# Side-chain swaps in a minibinder for 5-formyltetrahydrofolate cyclo-ligase

The starting design is a helical minibinder of 76 residues, modelled with its second helix lying against 5-formyltetrahydrofolate cyclo-ligase from Pseudomonadota. All structures and effects on binding here are a prediction model's estimates, presumably reasonable but not measured.

Target sequence: MSTVSGKDERKSDLRARLVAERQRLTAARRQQLDDQICAHLQRLADRDEGENLAAYIAFNGEPDLMPALEALHHAGRRILLPVVNDQRMHFLRWTPDMAMRPNRFGIPEPVGGPECPPDRLHLVFMPLVAFSPIGTRLGMGAGFYDRTFGFRLDDPDAGPRLVGTAYALQEVDGLPADEWDVPLDAVVTDRGVRRFRA

Starting design: MDFLEKLYEYFSYRVMYRLVKKIALNLEGIDPEEAQKMVFNPENEEELKKYLSSEEGKKLLEEVLEEDKKEKEKRQ

Folding the sequences together gives this model.
């Protein structure tokens, strides 16, 4: 076990290491952890009265939220999924019965659903590579979520609650943060929900 | 236009997602991410066509479509 915290490791090396650790999960183990994450996610979302919930389509070993998203949709919640154009991320309404098309990275995106502006979302389940005990997160480096929810840096109570979804193994002490990084309000892991803000 | 474009247009995401999961369960050594790449990455179009033309792939697709039809009827 390394005694060096994540703050001494370059972000690119940390990303590579944690993505590799996540990809080493067996299919059976991944399914168990995804089931736990979905259960905790659904309980968290059930306590939130907001209508508009954004999530993502799992890619690159990210937790698969789809069973929870289908359940929330059938319970009457509006599910929004990201569509990326150039450097911008837009959230379009998703339903299980709609067609979706992959973007150039092979990630399925909704086609033609109504758009929901980021400040009108109530809850955002977002992917990450690493998170810290205090709610710092590390993404894949493209900065889409930080740019999209950057308004939170000026007003921490504006817009949706930002909830990371991750395996517990993705927790890292001393994760470096830049001034434009938007912190998490909570994280859902296979071990439960951890809140960084009340 | 091509095979993938027609596939994505014809089938709902629920069908495509379940296809991914079934491929991952039925093919030894393929995890869900590899199955997703097989289905949704254009570079893998020929691999997907070959699989879906096979006896195993046709049966799997029929199972997914039948399950989807039953679920729609229950949720109507």
């Amino acid at each position: 076990m390394s005694t060096v915290s994540g703050k001494d490791e370059r972000k690119s090396d940390l990303r590579a290491r944690l993505v590799a650790e996540r990809q080493r999960l067996t299919a059976a183990r991944r399914q168990q952890l995804d089931d736990q994450i979905c259960a905790h996610l659904q309980r968290l979302a059930d306590r939130d009265e907001g209508e508009n919930l954004a999530a993502y389509i799992a890619f690159n070993g990210e937790p698969d939220l789809m069973p929870a998203l289908e359940a929330l949709h059938h319970a009457g919640r509006r599910i929004l999924l990201p569509v990326v154009n150039d450097q911008r991320m837009h959230f379009l309404r998703w339903t299980p019965d709609m067609a979706m098309r992959p973007n150039r990275f092979g990630i399925p995106e909704p086609v033609g659903g109504p758009e929901c502006p980021p400040d009108r979302l109530h809850l955002v389940f977002m992917p990450l590579v690493a998170f810290s005990p205090i709610g710092t997160r590390l993404g894949m480096g493209a900065g889409f979520y930080d740019r999209t929810f950057g308004f939170r840096l000026d007003d921490p109570d504006a817009g949706p609650r930002l909830v990371g979804t991750a395996y517990a193994l993705q927790e890292v002490d001393g994760l470096p943060a830049d001034e434009w990084d938007v912190p998490l309000d909570a994280v859902v892991t296979d071990r439960g929900v951890r809140r960084f803000r009340a | 236009m091509d095979f993938l474009e027609k596939l994505y247009e014809y089938f709902s995401y629920r069908v495509m997602y379940r296809l991914v999961k079934k491929i991952a369960l039925n093919l030894e050594g393929i995890d869900p991410e590899e199955a997703q790449k097989m289905v949704f990455n254009p570079e893998n179009e020929e691999e997907l066509k070959k699989y879906l033309s096979s006896e195993e792939g046709k049966k799997l697709l029929e199972e997914v479509l039948e399950e989807d039809k039953k679920e729609k009827e229950k949720r109507q």

On the binder's helix 2, Y13 rests in a hydrophobic patch around the target's W94, while R14, R18 and K21 form salt bridges with the target's D97, E70 and D64, respectively. Helices 1 and 3 meet the target's P102, and helix 5 reaches the target's H74.

## Trial 1: Y13S and E33S

The binder's Y13 packs against the target's I57, M66, W94, M100 and P108, and E33 in helix 3 hydrogen-bonds to the backbone of the target's N60. What happens when both become serine?

The pair is predicted to improve binding and is carried forward. S13 keeps a backbone hydrogen bond with the target's M98, adds one with P96 and also bonds to W94. S33 bonds to the target's backbone at G61. A small residue at position 13 may let helix 2 settle closer, though neither swap can be credited alone.

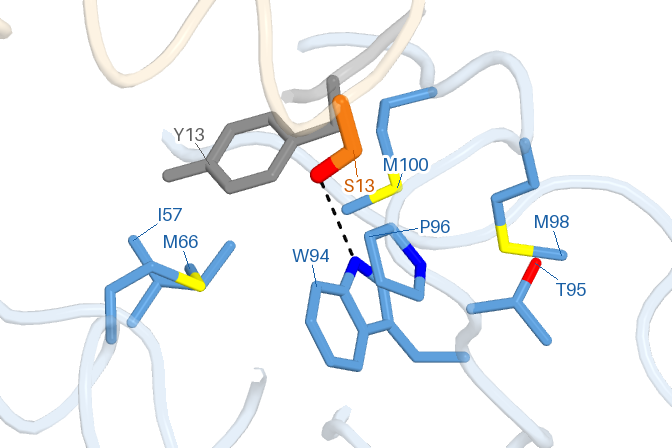
Y13S, with the old side chain gray, the new one orange and target residues, including W94, P96 and M100, blue. Here and below, any dashes link polar atoms that lie close in one sampled model; the description keeps to bonds found in a majority of the models.

## Trial 2: S12W

The binder's S12 sits in the loop before helix 2, against the target's D97. How does tryptophan fare here?

Computed binding goes down sharply, and serine stays. The variant cannot be placed on the target with confidence, so its contacts are unknown. The loop probably lacks room for so large a ring.

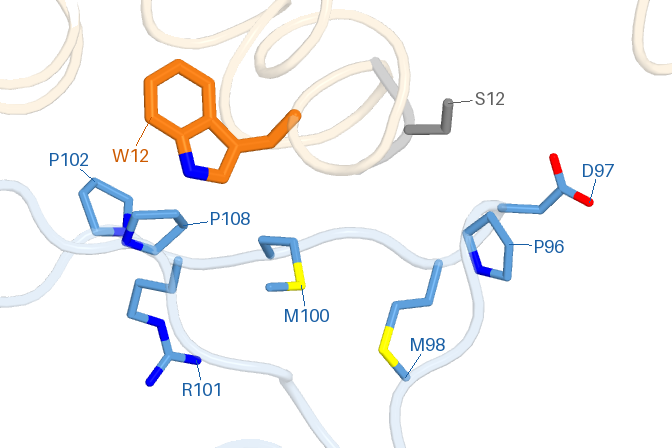
S12W laid onto the earlier design's pose, near the target's P96, D97 and M98.

## Trial 3: R18G and R75K

The binder's R18 pairs with the target's E70, and R75 in helix 5 lies against and hydrogen-bonds to the target's H74. What follows from glycine at 18 and lysine at 75?

The design ranks lower and is set aside. The binder shifts, G18 holds no lasting contact, and K75 only grazes the target's H73 and H74. Losing the salt bridge or the hydrogen bond could be responsible, as could glycine's tendency to loosen a helix.

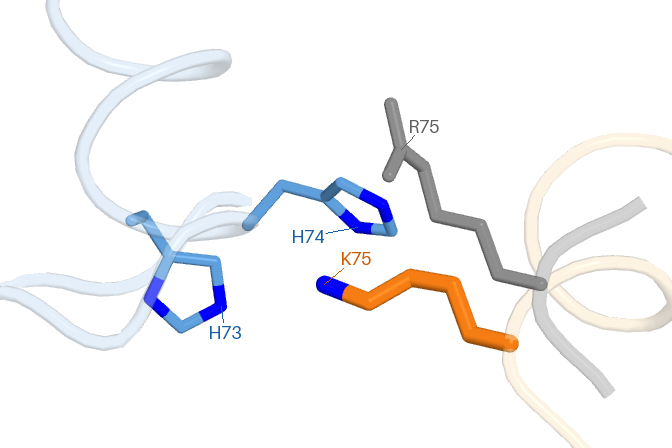
R75K beside the target's H73 and H74.

## Trial 4: F40Y

In the best design so far, F40 in helix 3 has no consistent contact with the target. Does adding a hydroxyl to its ring matter?

This variant is expected to be a stronger binder, and Y40 is kept. It packs against the target's P102 and P108. The binder's S33 now rests on the target's N60, and the binder's Q36 bonds to the target's backbone at A58, although helix 1 loses some packing. Aromatic rings sit well on prolines, and with no hydrogen bond from Y40 to the target, better seating of helix 3 is a plausible cause.

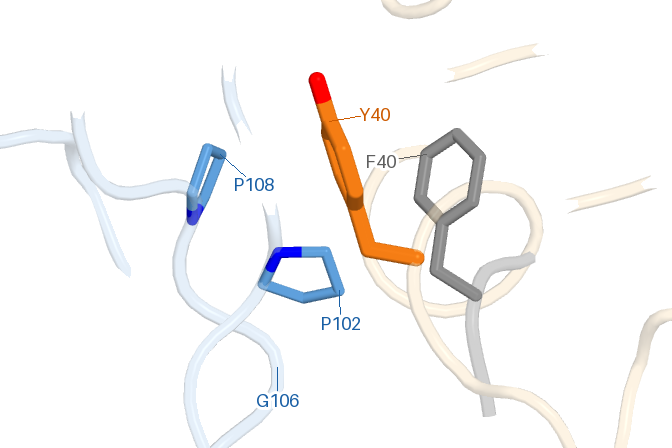
F40Y with the target's P102, G106 and P108.

## Trial 5: R14Y, G29W and D31L

The binder's R14 pairs with the target's D97 and lies against E70 and P96. In the loop after helix 2, G29 brushes the target's A27, and D31 forms a salt bridge with the target's R30. What do tyrosine, tryptophan and leucine do in their places?

Together they are predicted to impair binding greatly and are dropped. Y14 packs against the target's M66, E70 and P96, L31 meets the target's Q23, and W29 finds no steady partner. Both salt bridges disappear, as does that of the binder's R18. The new contacts apparently cannot make up for these losses.

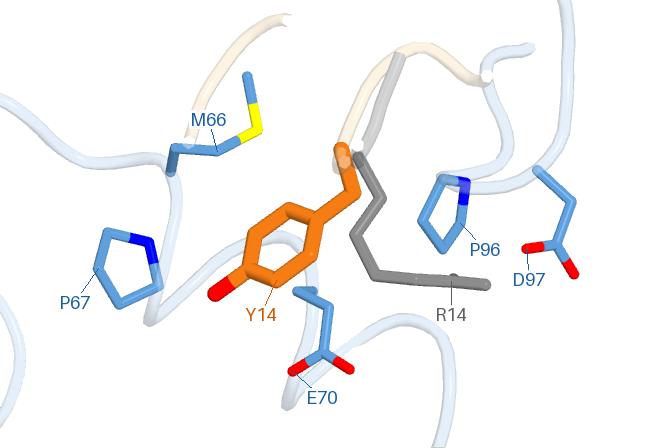
R14Y among the target's M66, E70, P96 and D97.

## Trial 6: Y17W, G29I and D31W

On helix 2, Y17 hydrogen-bonds to the target's D64 and rests against M66. The binder's G29 skims the target's A27, and the binder's D31 pairs with the target's R30. What comes of enlarging all three?

The result ranks far lower and is discarded. W17 keeps the D64 bond and also reaches the target's I57 and A58. W31 lies on the target's R30 and D64, while I29 makes no lasting contact. Despite the added packing, the R30 salt bridge is gone and the binder's S33 loses its hydrogen bonds, which suggests a disturbed loop.

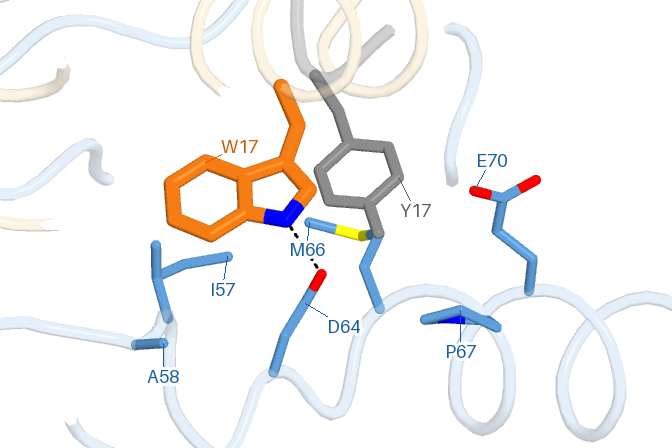
Y17W with the target's I57, A58, D64 and M66.

## Trial 7: S13N

The binder's S13 hydrogen-bonds to the target's W94 and nestles against W94, P96 and M100. How does asparagine, also polar, compare?

Computed binding goes down, so serine remains. N13 keeps the hydrogen bonds, but of that packing only M100 is left. Farther off, the binder's R18 and S33 lose polar contacts. Even a modestly larger side chain seems to upset the fit.

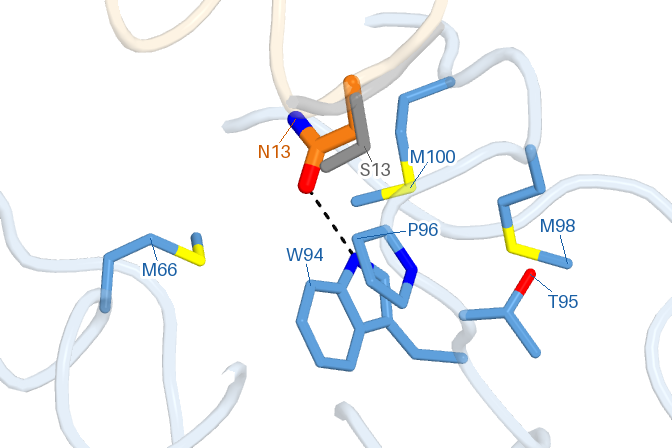
S13N beside the target's W94, P96, M98 and M100.

## Trial 8: E9I, Y10G and E45P

In helix 1, E9 only grazes the target's A99. Neither its neighbour Y10 nor E45 in helix 4 touches the target consistently. What is the effect of isoleucine at 9, glycine at 10 and proline at 45?

Computed binding goes up, and all three swaps join the best design so far. I9 packs against the target's R101, and the binder's N41 gains contact with the target's G106. Isoleucine may suit the hydrocarbon stem of arginine. G10 and P45 have no steady contacts that would explain any share they have in the gain.

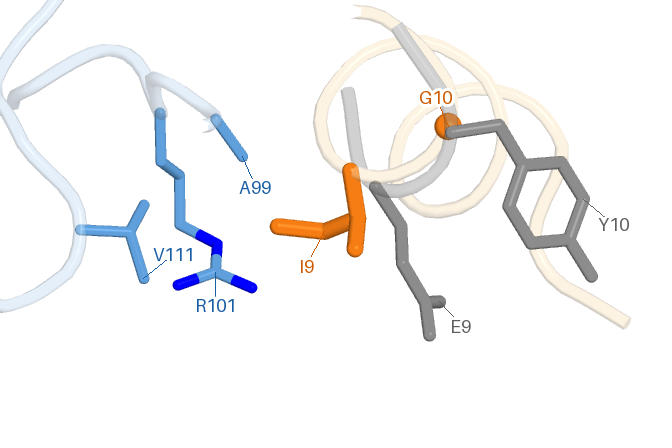
E9I and Y10G with the target's A99, R101 and V111.

## Trial 9: E5I, R14E and G29L

E5 in helix 1 forms a salt bridge with the target's R101, the binder's R14 forms one with the target's D97, and the binder's G29 now has no regular partner. How does the design respond to isoleucine, glutamate and leucine at these sites?

It is expected to be a much weaker binder and is not kept. I5 loses hold of R101, and L29 just brushes the target's A27. E14 keeps its backbone bond to the target's P96 but gives up the D97 pairing and puts negative charge near E70. Repulsion probably contributes, along with the lost salt bridges, which include that of the binder's D31.

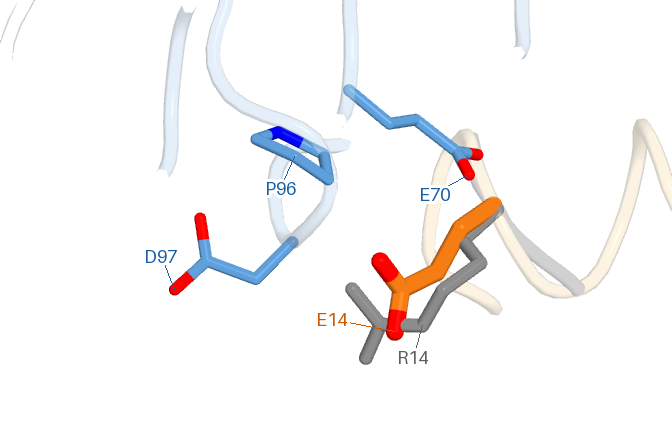
R14E near the target's E70, P96 and D97.

## Trial 10: G29Q

The binder's loop residue G29 has no firm contact with the target. What if it alone changes, to glutamine?

The swap is predicted to impair binding, and glycine stays. Q29 scarcely reaches the target's A27. The binder's I30 now meets the target's T26, and the binder's D31 trades its salt bridge with the target's R30 for a bond to the G61 backbone. Glycine may permit a loop shape that other residues adopt less easily.

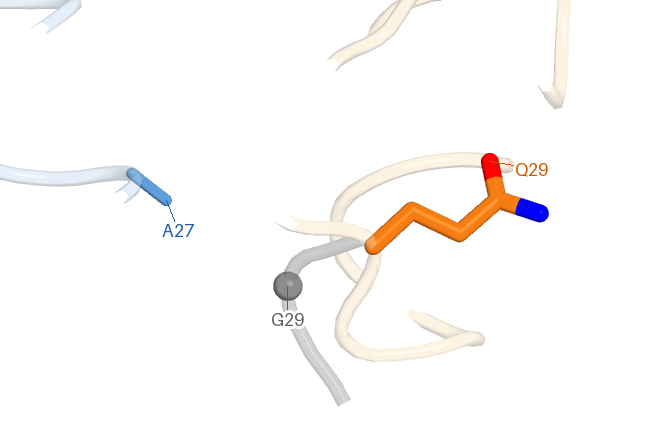
G29Q beside the target's A27.

## Trial 11: S12N, D31P and Q36K

The binder's S12 and D31 meet the target's D97 and R30, respectively. Q36 in helix 3 bonds to the target's A58 backbone and rests on P108. Where do asparagine, proline and lysine leave the design?

It ranks far lower and is set aside. No reliable bound arrangement emerges, so contacts cannot show which swap is responsible. Crowding at position 12 would fit the S12W result, but proline also removes a charge and restricts the loop.

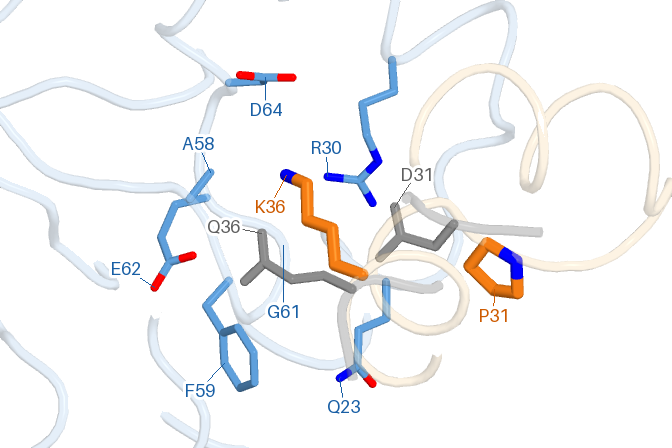
Q36K and D31P with target residues including R30, A58 and F59.

## Trial 12: E5D

The binder's E5 pairs with the target's R101. Does shortening it to aspartate make a difference?

Computed binding is essentially unchanged, and E5 is retained. D5 forms the same salt bridge, suggesting that either acid can serve.

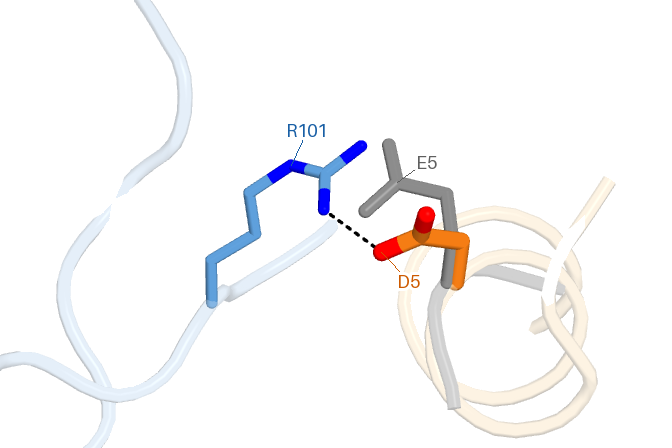
E5D next to the target's R101.

## Trial 13: E5D, F11I and Q36L

The binder's E5 pairs with the target's R101, and F11, in the loop after helix 1, skims the target's A99. The binder's Q36 bonds to the target's A58 backbone. What happens when E5D comes with isoleucine at 11 and leucine at 36?

The combination is predicted to impair binding severely and is dropped. D5 now hardly reaches R101, and I11 only grazes the target's M98 and A99. L36 packs against the target's F59 and P108, but its side chain cannot hydrogen-bond. Since E5D alone was neutral, the other swaps, or their interplay with it, are the likelier cause.

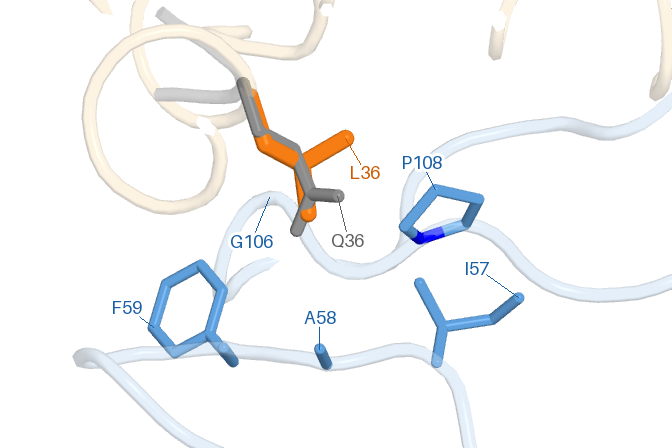
Q36L among the target's A58, F59 and P108.

## Trial 14: S13Y, Y17R and Y40F

The binder's S13 and Y17 hydrogen-bond to the target's W94 and D64, respectively, and the binder's Y40 lies on the target's P102 and P108. What results from restoring the starting residues at 13 and 40, with arginine at 17?

This version is expected to be a weaker binder and is not adopted. Y13 packs broadly but lacks the bonds to the target's W94 and P96, while F40 still touches both prolines. R17 forms a salt bridge with D64, yet the binder's R18 and K21 lose theirs. Bulk at 13 and competition for D64 may both play a part.

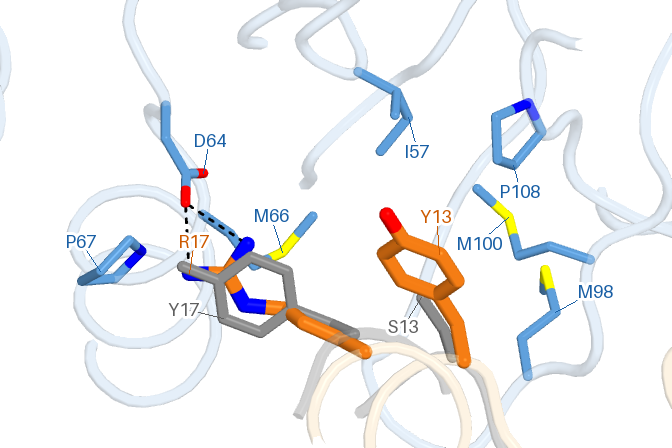
S13Y and Y17R with the target's I57, D64, M66 and M100.

## Trial 15: Y8D and I9M

In helix 1, Y8 and I9 rest against the target's P102 and R101, respectively. How do aspartate at 8 and methionine at 9 perform?

Computed binding goes down steeply, and neither swap is kept. Neither new residue stays in contact, and the binder's E5 loses its salt bridge. The ring and the branched side chain may together hold helix 1 against the target.

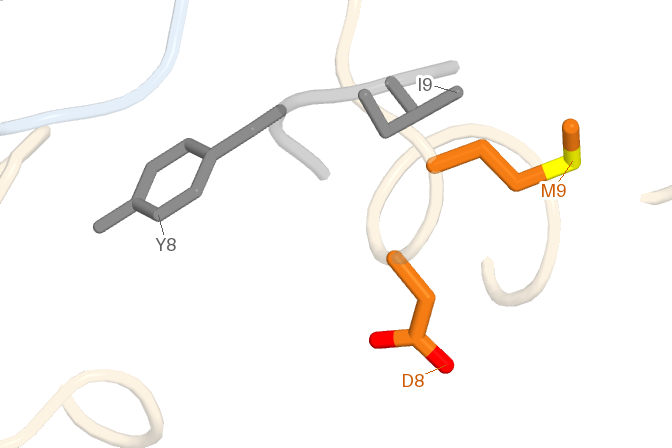
Y8D and I9M, with the old binder laid onto the new pose.

## The design with E9I, Y10G, Y13S, E33S, F40Y and E45P

The overall best is the design from trial 8. It ranks far higher than the start, and its interface is predicted with confidence.

Final design: MDFLEKLYIGFSSRVMYRLVKKIALNLEGIDPSEAQKMVYNPENPEELKKYLSSEEGKKLLEEVLEEDKKEKEKRQ

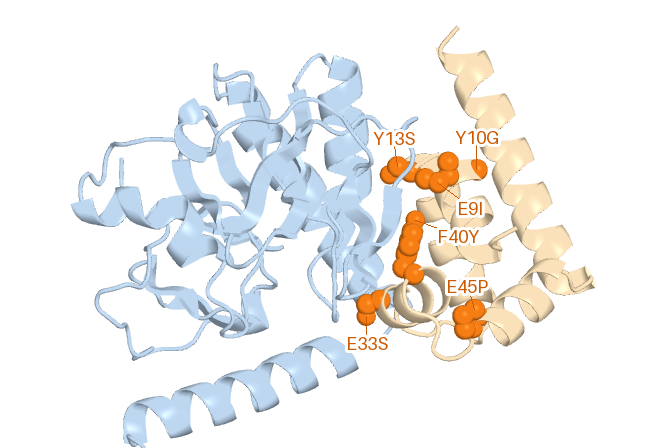
The whole final complex, with the target pale blue, the binder pale orange and side chains that differ from the start as orange spheres.

## What this target wants from a binder

The predictions favor an interface built around helix 2, with a small serine at 13 beside the target's W94 and backbone bonds to the target's P96 and M98. Positive side chains at binder positions 14, 18 and 21 match the target's D97, E70 and D64, and tyrosine at 17 combines a hydrogen bond with packing.

On the flanks, they favor tyrosines at 8 and 40 against the target's prolines, with isoleucine at 9 and either acid at 5 beside the target's R101. Glycine at 29, aspartate at 31, serine at 33 and glutamine at 36 appear to support the polar contacts of the loop and helix 3. The evidence is most direct at 5, 12, 13, 29 and 40, where swaps were tested alone.

The predictions argue against enlarging residues 12, 13 or 29. Less certainly, because these swaps came in groups, they also disfavor acids at 8 or 14 and trading salt bridges or hydrogen bonds for hydrophobic bulk.